# Nanobody substitutions against bacterial YggL

The target was YggL, a bacterial protein that binds the 50S ribosomal subunit. Its site comprised a set of strands, bearing both hydrophobic and acidic side chains, and the loops around them.

Target sequence: MLKTLEIHNKKKRLRKKLYLGEFAIYGFEFNCKVNTNTEEELDKFLDDIIDLVERRALVVAGGGEPENFDMFVCSSYRYGSVTEEDRNAFAKWLSNHSLVSEMTISELVDVNYGI

Starting nanobody: QVQLQESGGGLEQPGGSLRLSCATSGVPLRPILMGWYRQAPGKQRELVATFFLSGRIRYADFVEGRFTISRDNAKNTVYLQMNGLRPEDTAVYYCHAFIRDLEEGRPGNYWGQGTQVTVSS

Modelled complex:
Amino acid sequence: MLKTLEIHNKKKRLRKKLYLGEFAIYGFEFNCKVNTNTEEELDKFLDDIIDLVERRALVVAGGGEPENFDMFVCSSYRYGSVTEEDRNAFAKWLSNHSLVSEMTISELVDVNYGI
Amino acid sequence: QVQLQESGGGLEQPGGSLRLSCATSGVPLRPILMGWYRQAPGKQRELVATFFLSGRIRYADFVEGRFTISRDNAKNTVYLQMNGLRPEDTAVYYCHAFIRDLEEGRPGNYWGQGTQVTVSS
């Protein structure tokens, strides 16, 4: 009995150390066209994205040209993970944005193991 | 601790070539993004080339096939081979990683200190 509990605790500790099972960390990527006429419009779009990620305790990286804009999104916390709710909020925000077209968004992917 | 150190910059003629290197430490085998940005005086930092987590490589349109990003995981080094250099490629080039720190720290963007590339007009 005690050995079984001890083995279970080691498996949980190892799962947390390796980001496995219930400790898996997810992110997603999106691509879109940002239909801007000025650098000011692009800067405002970027500010809006920064506001969205900060409200949800997320971080983002990427960029590119307005015609082909790529970003990856994940949690700002070491053990935090993006959820389907987060992904859906981004998808809704992007699809409703007047400057955005040709949007694609990935399924959640494991940021440590890639699948 | 994540550390990124660029090298290989310098002065070159139009049409010339340079190979930039970024020595990495504390960067996991599969960073979320890993690549190169550049910044000319008075301009915003802009993407040059990056590996995405999926394995996809994204080049900025201005690259026009002239640059190639690659990496050698055994040497913990990321490269940017720059051919057909033009005066407008003059900038500070930064190594970039978007990663989680597996031991300490937060997920986020990590940058080297930059290496100067100058293409004479």
């Amino acid at each position: 009995m005690l050995k079984t509990l001890e083995i279970h605790n080691k498996k949980k500790r190892l799962r947390k150390k390796l980001y496995l099972g219930e400790f898996a960390i997810y992110g997603f990527e999106f691509n879109c066209k940002v239909n801007t006429n000025t650098e000011e419009e692009l800067d405002k779009f970027l500010d809006d994205i920064i506001d969205l990620v900060e409200r949800r305790a997320l971080v983002v990286a990427g960029g590119g040209e307005p015609e082909n804009f790529d970003m990856f999104v994940c949690s700002s916390y070491r053990y935090g993970s993006v959820t389907e709710e987060d992904r859906n909020a981004f998808a809704k925000w992007l699809s409703n944005h007047s400057l955005v077209s040709e949007m694609t968004i990935s399924e959640l992917v494991d940021v440590n193991y890639g699948i | 601790q994540v550390q990124l150190q660029e090298s290989g910059g310098g002065l070159e003629q139009p049409g010339g070539s340079l190979r930039l290197s970024c020595a990495t430490s504390g960067v996991p085998l599969r960073p979320i993004l890993m690549g190169w940005y550049r910044q000319a005086p008075g301009k915003q930092r802009e993407l040059v080339a990056t590996f995405f987590l999926s394995g996809r490589i994204r080049y900025a349109d201005f690259v026009e096939g002239r640059f190639t990003i690659s990496r050698d995981n055994a040497k913990n080094t990321v490269y940017l081979q720059m051919n057909g250099l033009r005066p407008e490629d003059t900038a500070v080039y930064y190594c970039h990683a978007f990663i989680r720190d597996l031991e300490e720290g937060r997920p986020g963007n990590y940058w080297g200190q930059g290496t100067q590339v100058t293409v004479s007009s």

Every structure and outcome here was computed, and none came from a binding experiment. Numbering is sequential along each chain and follows no antibody scheme. Each mutant was made from, and compared with, the best design up to that point, called the reference.

(1) Arg106Leu replaced a CDR3 arginine that only grazed target Ser76 and Tyr77. Predicted binding was improved, and the mutant became the reference. Leu106 lay against target Arg78, while binder Arg100 gained a hydrogen bond to the backbone of target Ser75. Leucine probably suited the aliphatic stem of Arg78 and removed a positive charge from its vicinity.

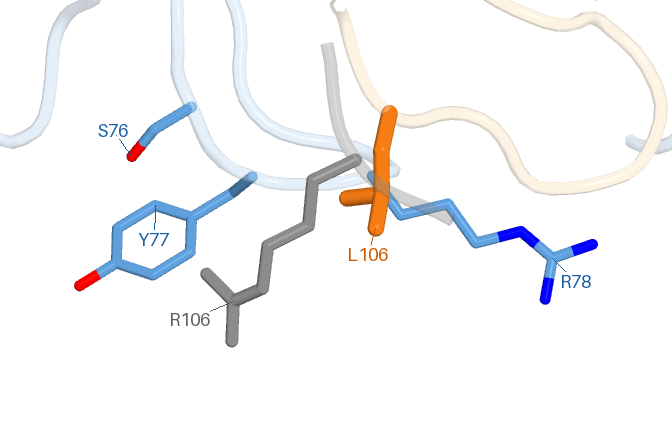
Arg106Leu, with the old side chain in gray, the new one in orange and target Ser76, Tyr77 and Arg78 in blue. Each close-up shows one of several predicted models, with close polar atoms joined by dashes; a bond that most other predictions lack is treated as absent in the text.

(2) Arg100Tyr changed a CDR3 residue that touched target Ile25 and hydrogen-bonded to the backbone of Ser75, Tyr77 and Arg78. The mutant ranked better and was carried forward. Tyr100 gave up those bonds and settled against target Tyr19, Ile25 and Val111, and binder Gly105 gained a backbone hydrogen bond with target Tyr79. An aromatic ring apparently fitted this largely nonpolar patch better than a flexible, charged chain.

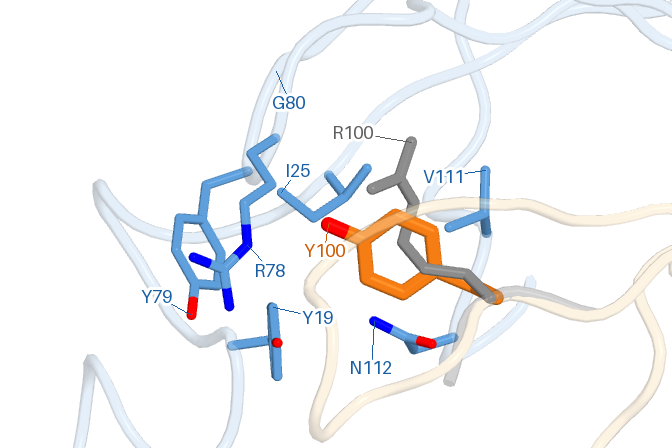
Arg100Tyr among target Tyr19, Ile25, Arg78 and Val111.

(3) Leu102Val and Gly105Leu were made together in CDR3. Leu102 had met target Tyr19 through packing and a backbone hydrogen bond, and Gly105 had bonded to target Tyr79. The mutant scored far below the reference. Val102 hardly reached Tyr19, while Leu105 kept its backbone bond and contacted target Tyr19, Arg78 and Tyr79. Either the shorter valine or the loss of glycine's flexibility could have been responsible.

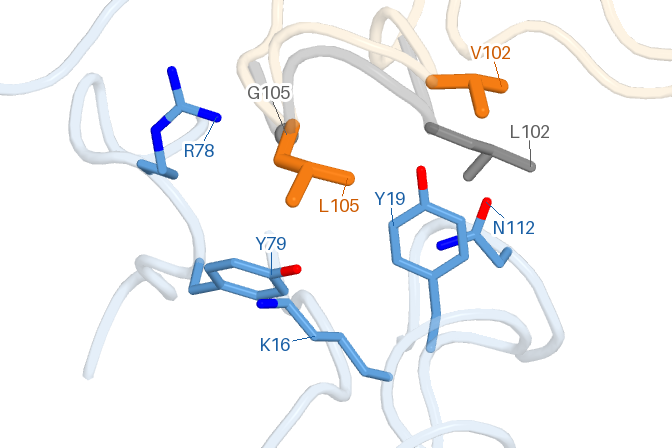
Leu102Val and Gly105Leu near target Tyr19, Arg78 and Tyr79.

(4) Asp101Trp enlarged a CDR3 residue in marginal contact with target Tyr19. Predicted binding was greatly reduced. The backbone of Trp101 bonded to Tyr19, but binder Phe98, Gly105 and Leu106 lost their respective contacts with target Cys74, Tyr79 and Arg78. The bulky ring likely rearranged the loop without finding a surface to cover.

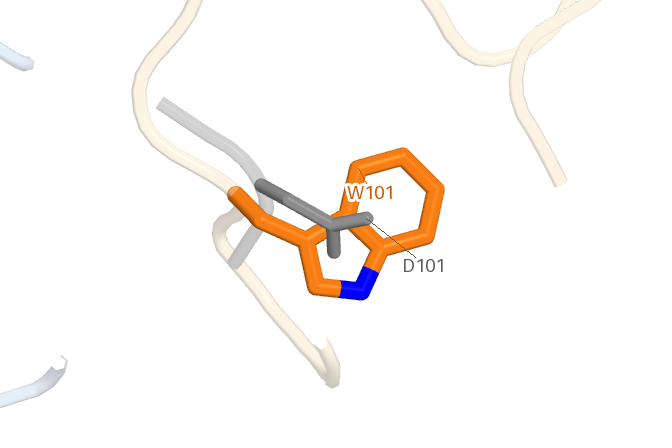
Asp101Trp, with no target residue near enough to be drawn.

(5) Tyr100Asp removed the ring that rested on target Tyr19, Ile25 and Val111. This mutant was a much poorer predicted binder. Asp100 made only glancing contacts, and binder residues 104 to 106 lost interactions with target Arg78 and Tyr79. A short carboxylate presumably could not cover the nonpolar patch and was costly to remove from water.

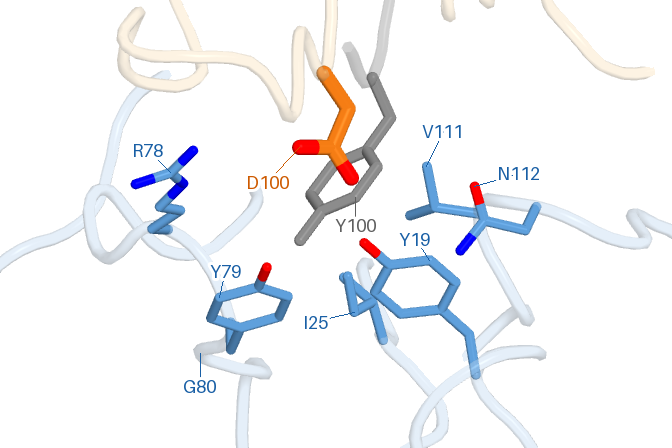
Tyr100Asp with target Tyr19, Ile25, Arg78, Val111 and Asn112.

(6) Arg56Lys altered a CDR2 residue that formed a salt bridge with target Asp70. Predicted binding was essentially unchanged, and arginine stayed. Lys56 bridged both Glu29 and Asp70 of the target, suggesting that either positive side chain could serve this acidic pair.

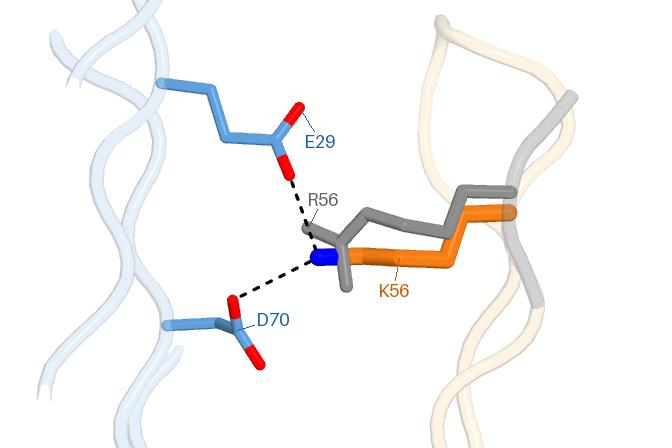
Arg56Lys beside target Glu29 and Asp70.

(7) Phe52Ile and Gly105Lys replaced a CDR2 ring lying against target Glu29 and Asp70 and the glycine bonded to target Tyr79. The mutant ranked far worse. It could not be placed reliably on the target, so no contacts were available to explain the result or separate the substitutions.

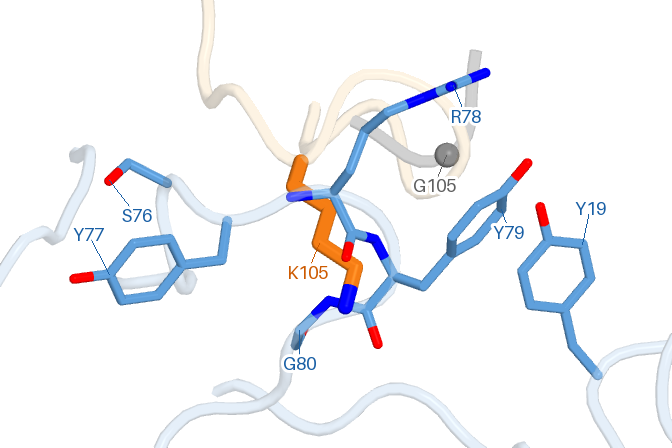
Gly105Lys, with the mutant laid onto the reference's pose, near target Tyr19, Arg78 and Tyr79.

(8) Leu33Phe, at a CDR1 position touching target Ala61, was paired with Phe52Arg, at the ring beside target Glu29 and Asp70. The mutant was predicted to bind much worse. Phe33 reached target Ala61, Gly62 and Phe72, and Arg52 formed a salt bridge with Asp70 while binder Arg56 lost its own. The new bridge may merely have displaced the old, or the larger residue at 33 may have crowded the interface.

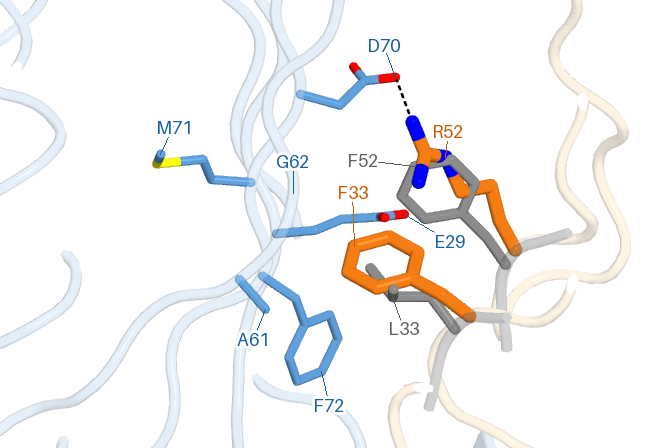
Leu33Phe and Phe52Arg with target Glu29, Ala61, Asp70 and Phe72.

(9) Arg30Thr changed a CDR1 residue at the fringe of target Val111 and Asn112. With it came Arg58Lys in CDR2, where arginine had bonded to the backbone of target Asn68 and bridged to Asp70. The result was a better predicted binder, and both substitutions entered the reference. Thr30 remained peripheral, whereas Lys58 kept those interactions and added a hydrogen bond to the backbone of target Gly63. Binder Leu33 also reached target Phe72. Lysine may have fitted more snugly, but neither substitution was tested alone.

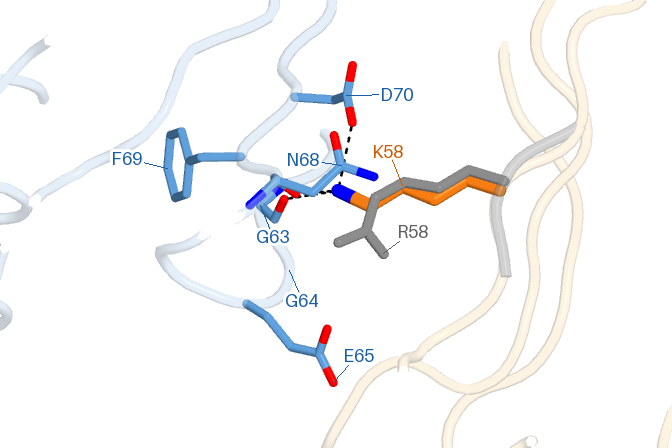
Arg58Lys near target Gly63, Asn68 and Asp70.

(10) Leu53Tyr and Tyr100Leu changed a CDR2 leucine touching target Phe72, Val111 and Gly114 and the tyrosine on target Tyr19, Ile25 and Val111. The pair scored below the reference. Tyr53 retained only Phe72, and Leu100 only Tyr19 and Ile25. Poorer coverage of Val111 was a plausible cause.

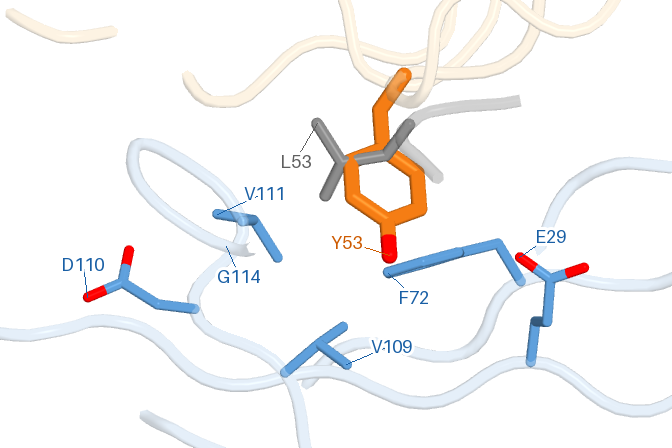
Leu53Tyr with target Phe72, Val111 and Gly114.

(11) Ile32Phe enlarged a CDR1 side chain seated against target Phe72 and Val111. Predicted binding was sharply reduced. Phe32 kept both contacts and added target Cys74, but binder Leu33 lost Phe72 and binder Leu53 lost Val111. The ring seemed to gain its place at its neighbors' expense.

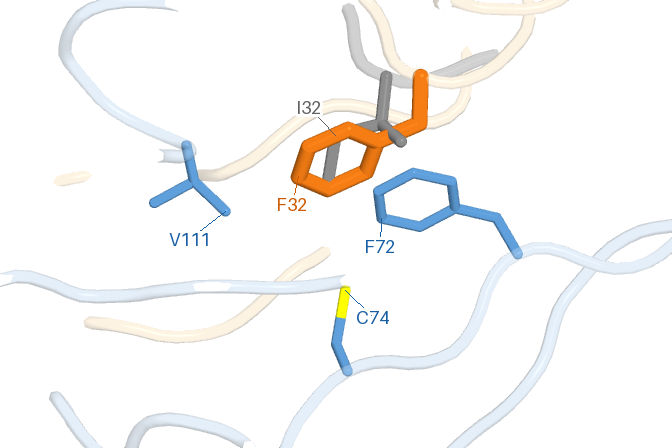
Ile32Phe beside target Phe72, Cys74 and Val111.

(12) Tyr100Trp, at the contact with target Tyr19, Ile25 and Val111, came with Glu104Gln, at a CDR3 residue whose backbone bonded to target Arg78. The mutant ranked worse. Gln104 kept that bond, and Trp100 added a hydrogen bond to Tyr19 and contacts with target Tyr79 and Asn112, though binder Asn109 lost a bond to the backbone of target Val60. Tryptophan may have been too large, or the negative charge near Arg78 may have mattered.

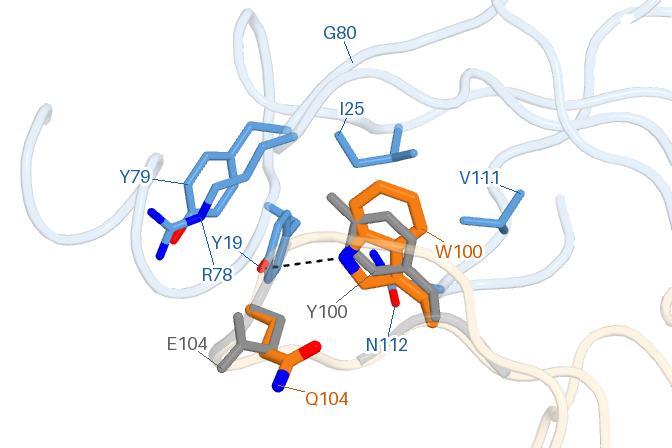
Tyr100Trp and Glu104Gln with target Tyr19, Ile25, Arg78 and Tyr79.

(13) Phe98Ser removed a CDR3 ring that spanned target Val59, Val60, Ala61, Phe72 and Cys74. The mutant scored far below the reference, and its position on the target was uncertain. A small, polar serine probably left the hydrophobic center of the site without an anchor.

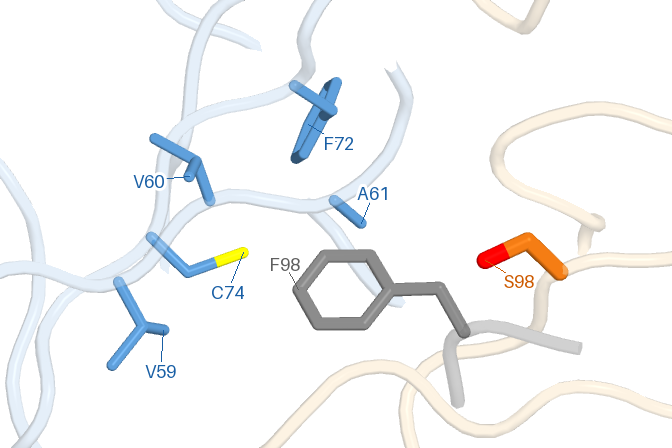
Phe98Ser with target Val59, Val60, Ala61, Phe72 and Cys74.

(14) Ile32Leu moved a methyl branch on the side chain touching target Phe72 and Val111. The mutant was predicted to bind far worse. Leu32 retained both partners, but binder Leu53, Phe98 and Asn109 lost their respective contacts with target Val111, Val59 and Val60. Together with the phenylalanine result, this suggested that isoleucine's particular shape supported the surrounding packing.

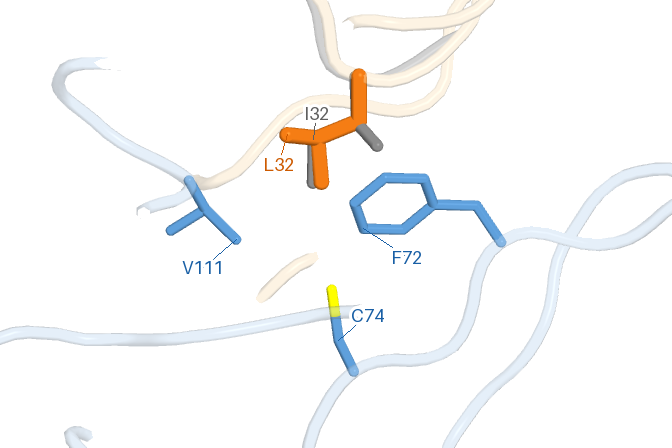
Ile32Leu near target Phe72, Cys74 and Val111.

(15) Lys58His replaced the lysine that bridged to target Asp70 and bonded to the backbone of Gly63 and Asn68. The mutant ranked about level with the reference, which kept lysine. His58 touched target Gly64 and hydrogen-bonded to Asn68 and Asp70, perhaps compensating for the lost salt bridge.

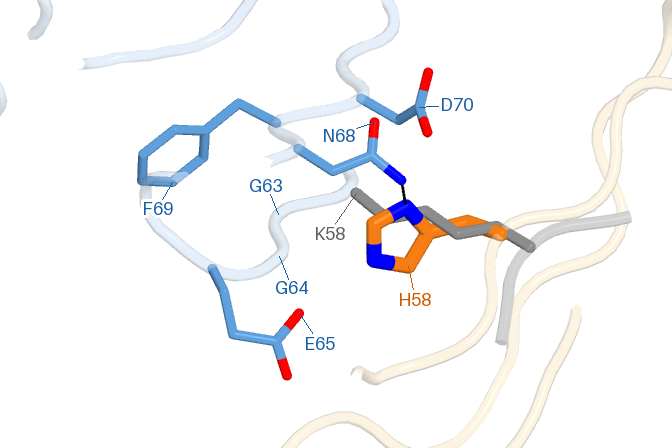
Lys58His with target Gly63, Gly64, Asn68 and Asp70.

(16) Tyr100Leu, now alone, replaced the ring on target Tyr19, Ile25 and Val111. It gave a much poorer predicted binder. Leu100 touched the same residues, but binder Leu33, Leu47 and Lys58 lost packing with target Phe72, Gly64 and Asn68, respectively. Leucine probably filled the patch less well than a flat ring. The milder drop in mutant 10 hinted that Leu53Tyr had partly compensated, though the contacts did not show how.

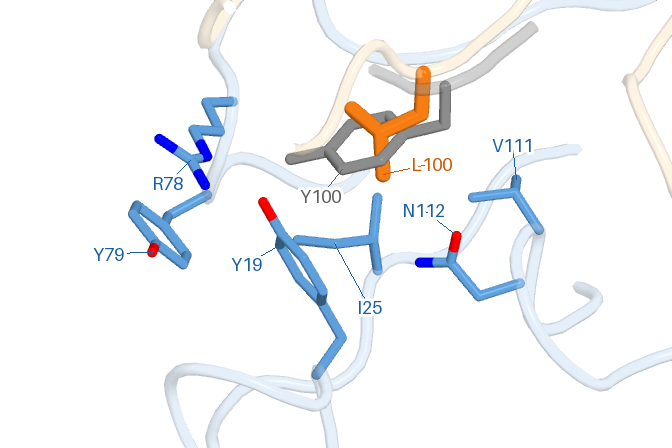
Tyr100Leu among target Tyr19, Ile25 and Val111.

(17) Leu102Thr altered the residue that lay against target Tyr19 and bonded to it through its backbone. Predicted binding was about the same, and leucine was retained. Thr102 preserved both interactions, so a large hydrophobic side chain seemed unnecessary. Because threonine resembles valine in shape, this pointed tentatively to Gly105Leu as the liability in mutant 3.

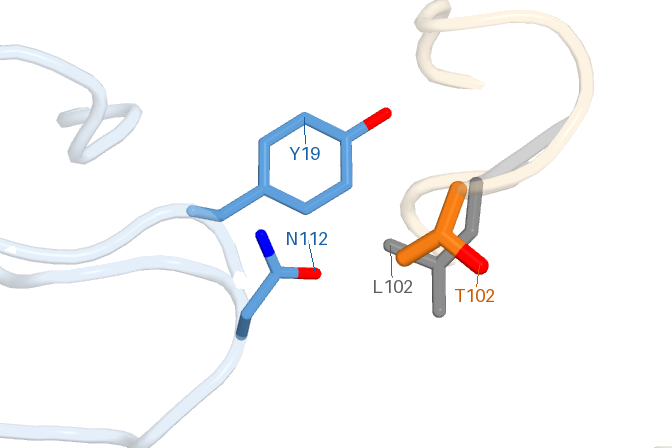
Leu102Thr beside target Tyr19 and Asn112.

The best design was mutant 9, carrying Arg30Thr, Arg58Lys, Arg100Tyr and Arg106Leu. It ranked far better than the starting nanobody, and its interface was predicted with confidence.

Final sequence: QVQLQESGGGLEQPGGSLRLSCATSGVPLTPILMGWYRQAPGKQRELVATFFLSGRIKYADFVEGRFTISRDNAKNTVYLQMNGLRPEDTAVYYCHAFIYDLEEGLPGNYWGQGTQVTVSS

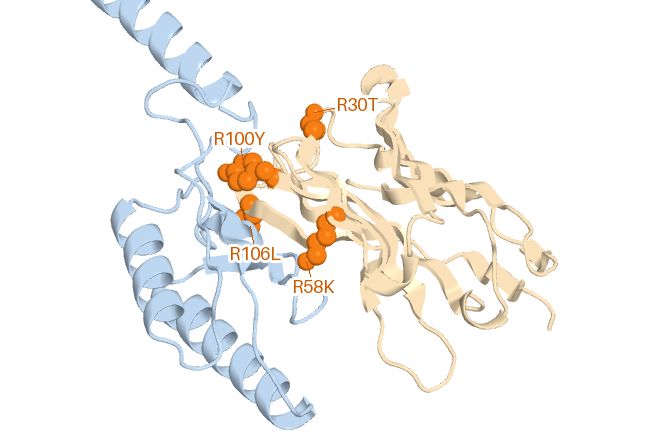
The final complex, with the target pale blue, the binder pale orange and side chains that differ from the start as orange spheres.

The predictions favored a binder that covered the target's hydrophobic surface with closely fitted side chains: phenylalanine at 98 over Val59, Ala61, Phe72 and Cys74, isoleucine at 32 against Phe72 and Val111, and tyrosine at 100 on Tyr19, Ile25 and Val111. Binder Leu33 and Leu53 completed that cover. Near target Glu29 and Asp70, the predictions accepted arginine or lysine at binder position 56 and lysine or histidine at 58. Along target Arg78 and Tyr79, they preferred leucine to arginine at binder position 106, next to backbone hydrogen bonds from Glu104 and Gly105.

The changes to avoid, by these predictions, were serine at 98, leucine or phenylalanine at 32, aspartate or leucine at 100, and tryptophan at 101. Replacing Leu33, Phe52 or Gly105 also looked risky, although each was changed only in double mutants. Extra contacts at a substituted position were a poor guide when other binder residues lost theirs.